User: The target is an ASCH domain-containing protein from Burkholderiales.

Target sequence: MHVQVIGFIPPHVGLEGEFNTVRLGGKMAKVLTPGQEVFLMDEKEKAVFGRAAVISVEMGKLEELCEVHAHKNHTELANDPAGAPQRLMTFIQKIFGPHIAPPHKRTCVVYLRRIE

Starting minibinder: SNYLRKRLIKDNKKAIKEVAAALKEFAGVLKEKGATKEDRGFLALARAFHKMLKANFAKARKMKDGIAELEETLDKLIIFKAAIKFMIMIKRQ

Computed backbone of the complex, before any changes:
């Protein structure tokens, strides 16, 4: 039994209500279960700032998941849904580089609902 | 490096004590404010997780090249302390 924490790089945009986060690799699908509560942590300060419930975890290819889910990603909630897939893909590749985050990268999308 | 290993061991020991103190503080706040079923569940989970991290640290100390394992347990202890402190803050509200 583990205490689960999900980190976010500041600024903390769109982390209220319901939203998703994109996580490269398959690990989130292995450790998270729908209905599970997690703590939200600021990656820079290493400080917990909230709690959320896991709604769902979906695995797929990065590009395909962005096409379907980008408009509900926390970084895109305030933006025009048109163009969200391309903006999110670009953002992820800027953070990780195209070698680590190619379009076919095995990826998880985690849907969360903020509870604290 | 032998210096790095010794530093990581020292830091893990400090973090283990800090988590223990945070858990004691949380238990004290629950006694003062009244513990819900959810509070008791988290406290039980947190105590089990602390015990597991102490065991992981003990194993990492015995490894010939346990630098990565010592770093992992330390990081988890620091993060865990932050989660406990958040729960204390919420309960005191």

Model: The structures and binding effects that follow, however believable, are computed rather than measured.

User: The first trial is L45I/F86E. Binder L45 touches target M1 and V3, while binder F86 lies against target F39, V48, F49, G50, R51 and E116. What happens?

Model: The variant is a poorer predicted binder, so the start remains the incumbent. No reliable binding arrangement emerges. Putting a charge on a largely nonpolar patch may be responsible, but the two substitutions cannot be separated.

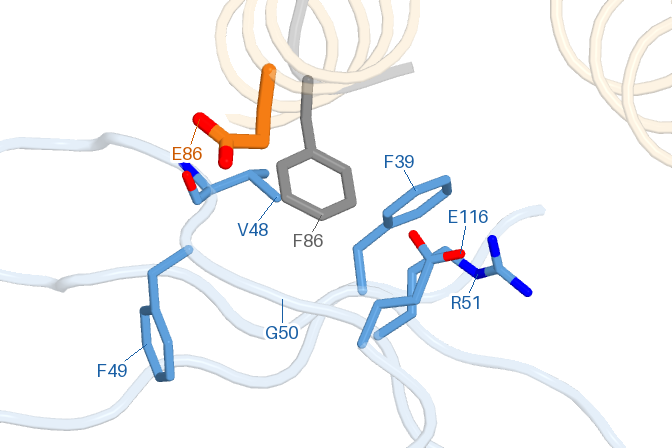
F86E beside target F39, V48, F49, G50, R51 and E116, with the old side chain gray, the new one orange and target residues blue. The close-ups each come from a single predicted structure, whose polar contacts are dashed; the text follows the consensus of the predictions, so the two can differ.

User: What about F80L, where the phenylalanine rests on target V3?

Model: This is a better predicted binder and becomes the incumbent. L80 only grazes V3. Binder E38 gains a salt bridge to target R51 while approaching the like-charged target E37, and binder F86 loses target E116. The smaller side chain may let the helices settle differently.

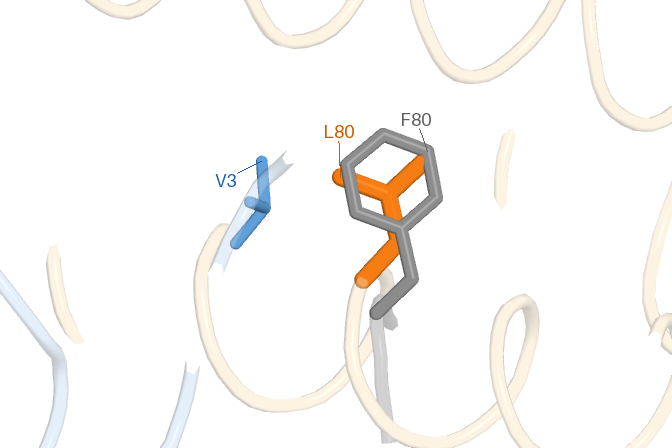
F80L beside target V3.

User: Binder A83 sits against target F39. How does A83W fare?

Model: It gives a far poorer predicted binder, with no dependable placement on the target. Tryptophan probably cannot fit where alanine allows a close approach.

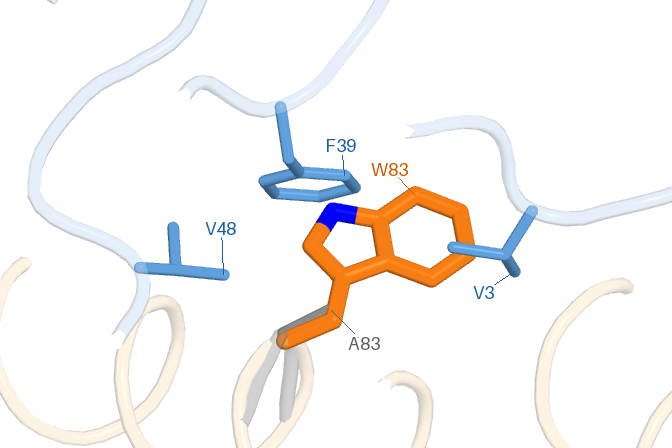
A83W laid onto the earlier design's pose, with target V3, F39 and V48.

User: And F42E/A82Y? Binder F42 contacts target F39, and binder A82 contacts target V48.

Model: Predicted binding is far poorer, and the complex is uncertain. Lost aromatic packing at 42, crowding at 82, or both could explain it.

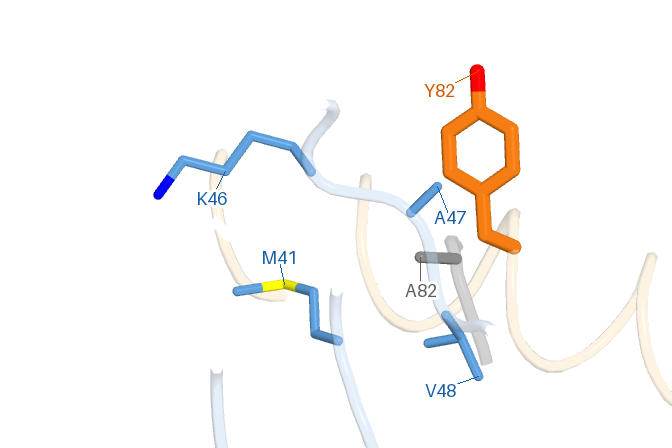
A82Y among target M41, K46, A47 and V48.

User: F42Y/M52Y changes that same partner of target F39, plus binder M52, which touches target H2. What follows?

Model: The pair makes a far poorer predicted binder, without a trustworthy pose. The added hydroxyl at 42 may be hard to bury, though the ring at 52 could also interfere.

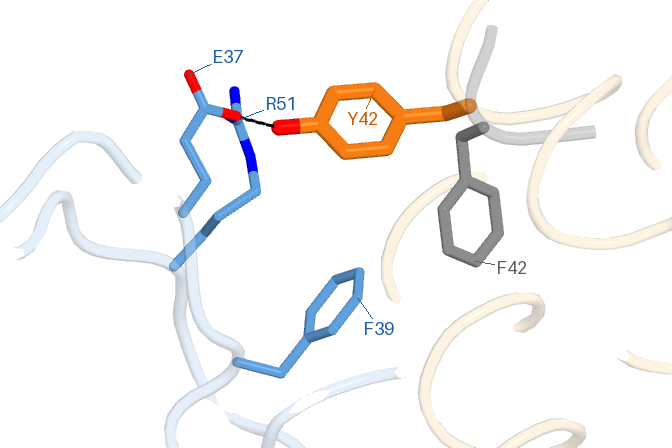
F42Y near target E37, F39 and R51.

User: Next is E38T/F49K. Binder E38 pairs with target R51 near target E37, and binder F49 covers target H2 and V3.

Model: The result is a comparable predicted binder, so the incumbent stays. Neither new residue holds a steady contact. The old contacts may be dispensable, or relief of repulsion from E37 may offset their loss.

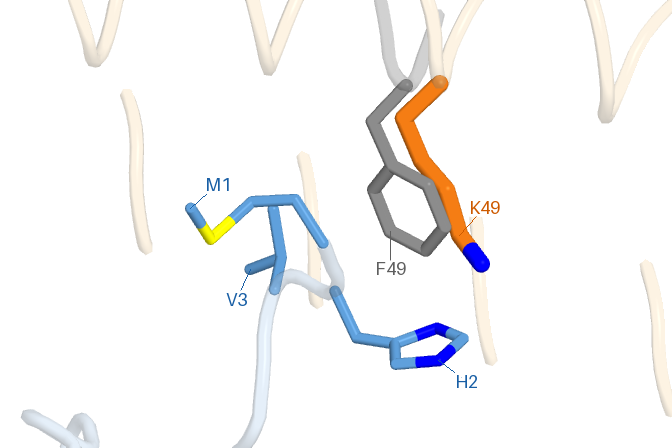
Binder F49K near target M1, H2 and V3.

User: What does I79K do? The isoleucine lies on target V5 and M41.

Model: It yields a far better predicted binder and joins F80L in the incumbent. K79 keeps both contacts, while binder F42, I78 and F86 pick up target V3, K46 and E116, respectively. Lysine's carbon chain can pack while its charged tip stays solvated, perhaps improving the seating, but the contacts do not fully explain so large a gain.

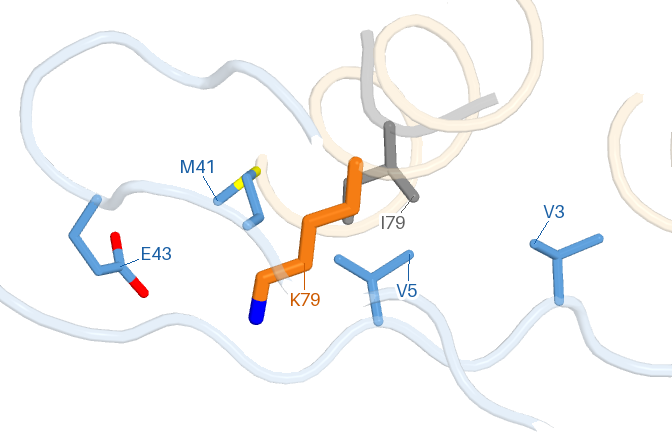
I79K among target V3, V5, M41 and E43.

User: How about F86L? That ring spans target F39, V48 through R51, and E116.

Model: A far poorer predicted binder results, with no reliable pose. Leucine is still hydrophobic, so this patch seems to need an aromatic ring's breadth.

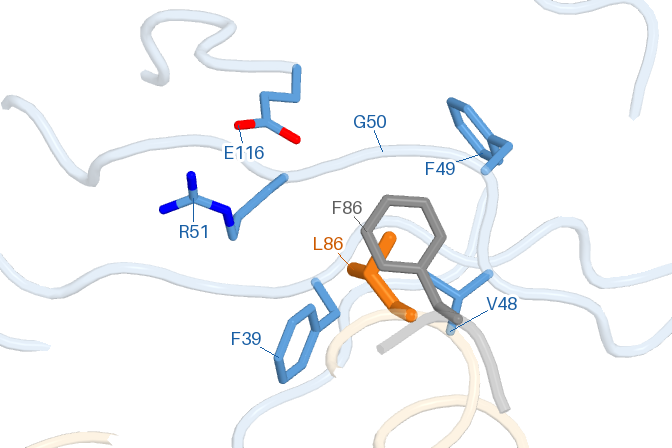
F86L beside target F39, V48 through R51, and E116.

User: In M52T/K79Q, the methionine starts on target H2 and the lysine on target V5 and M41. Does the pair matter?

Model: Predicted binding is about the same, and the incumbent stands. T52 loses H2, Q79 keeps both contacts, and binder E72 forms a salt bridge with target K27. A positive charge at 79 appears unnecessary, at least in this combination.

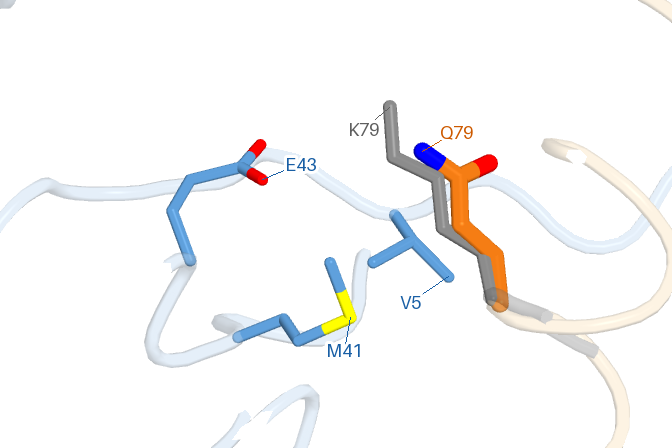
K79Q near target V5, M41 and E43.

User: Binder I78 leans on target K46. What comes of I78D?

Model: It is neither a better nor a poorer predicted binder, and is not kept. D78 makes no lasting contact despite the opposite charges, and binder F86 loses target E116. Position 78 is probably peripheral.

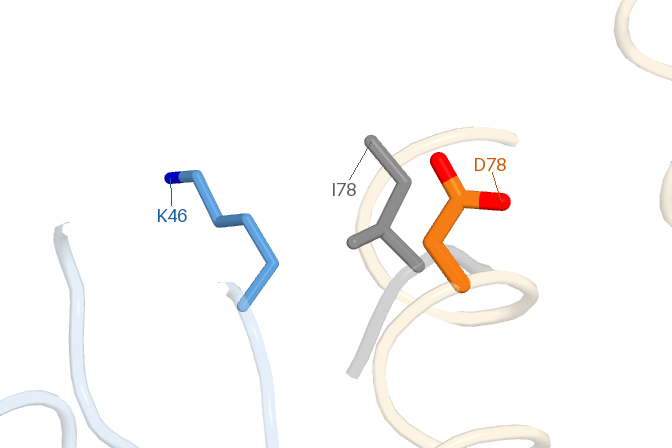
I78D beside target K46.

User: And binder F49V, replacing the ring over target H2 and V3?

Model: The prediction hardly moves, leaving the incumbent in place. Valine just brushes V3, suggesting that the phenylalanine's packing contributes little.

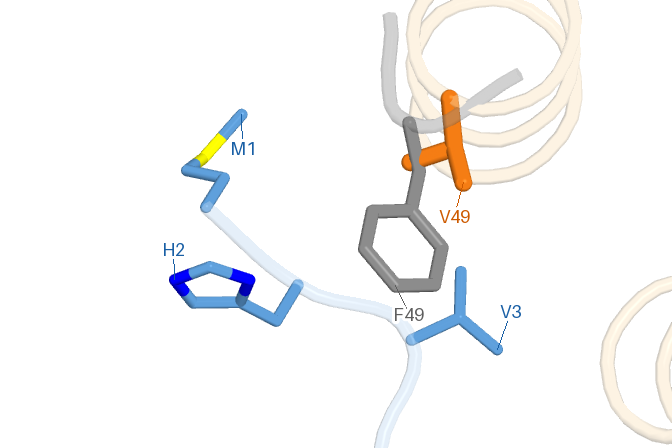
Binder F49V near target M1, H2 and V3.

User: F49Y/F86Y alters the binder's ring on target H2 and V3, and its ring on target F39, V48 through R51, and E116. What is the outcome?

Model: This makes a better predicted binder, and both substitutions enter the incumbent. Y49 retains H2 and V3. Y86 loses target F49, keeps its other contacts and hydrogen-bonds to E116, while binder A82 gains target M41. The new bond may help, but neither tyrosine is tested alone.

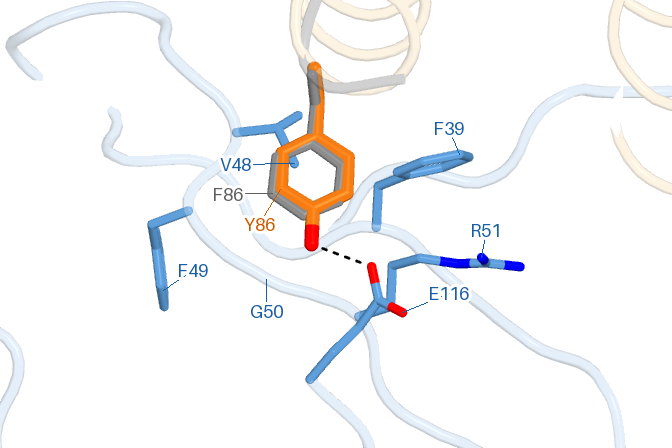
F86Y beside target F39, V48 through R51, and E116.

User: What of E38Y, given the glutamate's salt bridge to target R51 and closeness to target E37?

Model: As a predicted binder it is level with the incumbent, which stays. Y38 hydrogen-bonds to R51, plausibly an even trade for losing both attraction and repulsion.

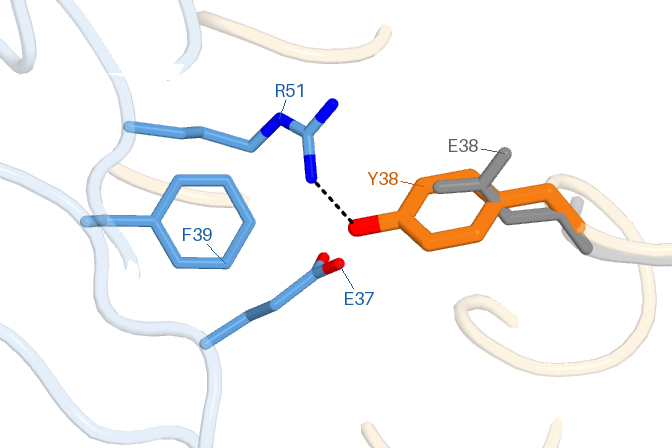
E38Y near target E37, F39 and R51.

User: Binder L80 now rests against target V3. How does L80Y compare?

Model: It is a poorer predicted binder. Y80 touches V3 and hydrogen-bonds to its backbone, but binder Y49 loses its own contact with V3. Since leucine also beats phenylalanine here, a ring may be too bulky.

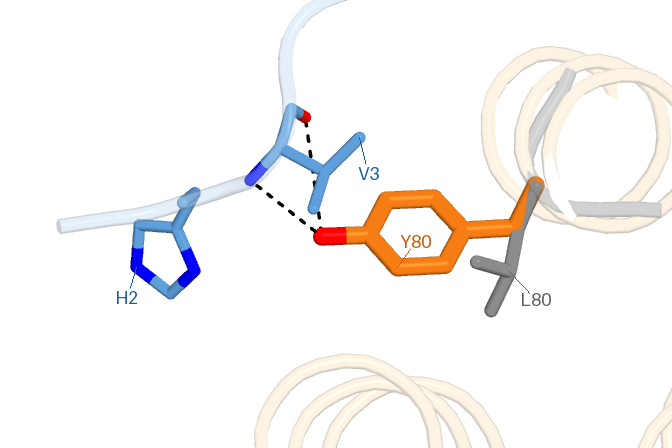
L80Y beside target H2 and V3.

User: What happens with M52Q, where the methionine meets target H2?

Model: Predicted binding is essentially unchanged, so methionine remains. Q52 has no persistent target contact, which suggests that touching H2 from here matters little.

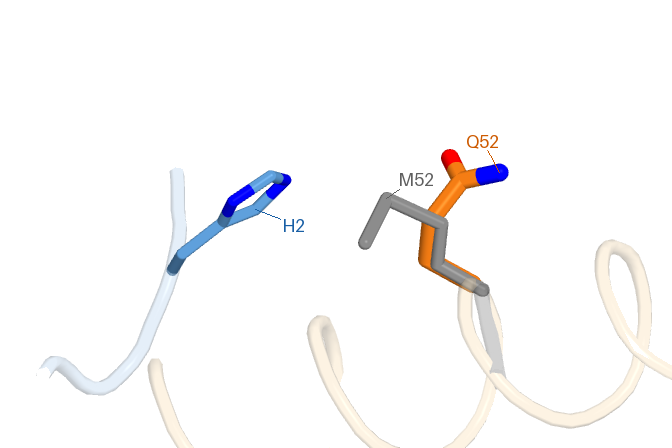
M52Q near target H2.

User: Binder K76 has no steady partner on the target. What about K76Y?

Model: The variant is a similar predicted binder and is not carried forward. Y76 hydrogen-bonds to target K27, perhaps merely replacing bonds to water.

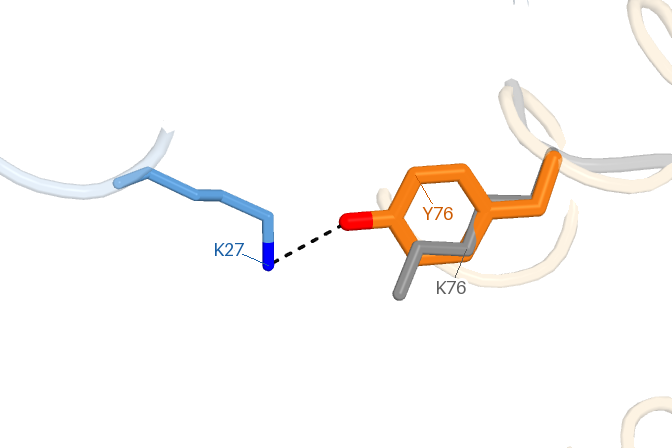
K76Y beside target K27.

User: Which design is best overall?

Model: The incumbent carrying F49Y/I79K/F80L/F86Y is a far better predicted binder than the start, with a confidently modelled interface.

Its sequence: SNYLRKRLIKDNKKAIKEVAAALKEFAGVLKEKGATKEDRGFLALARAYHKMLKANFAKARKMKDGIAELEETLDKLIKLKAAIKYMIMIKRQ

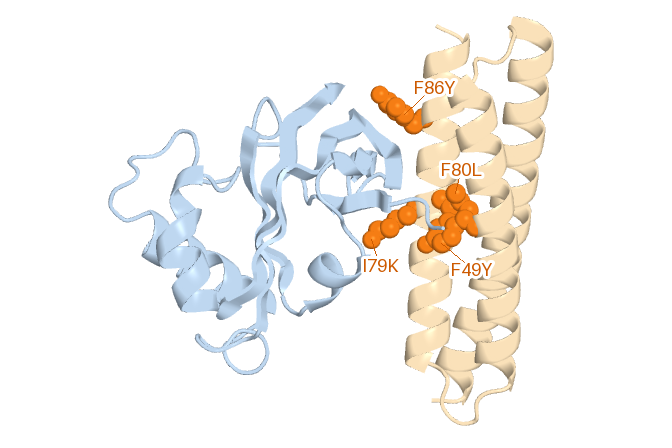
The whole final complex, with the target pale blue, the binder pale orange and side chains differing from the start as orange spheres.

User: What does this target want from a binder?

Model: The predictions favor nonpolar packing from the binder's second and third helices around target V3 and F39, supplied by binder F42, L45, L80, A83, Y86 and M87. Position 86 appears to need an aromatic ring, with tyrosine also able to bond to target E116. Alanine is favored over tryptophan at 83, and leucine over a ring at 80. At 79, a long side chain with a polar tip, lysine or probably glutamine, suits target V5 and M41.

Keeping binder F42, L45 and a small residue at 82 looks prudent, although that evidence comes only from paired substitutions, and M87 is untested. Binder positions 38, 49, 52, 76 and 78 tolerate change.

The predictions argue against adding bulk at 80 or 83, removing the ring at 86, and assuming that an extra hydrogen bond will improve binding.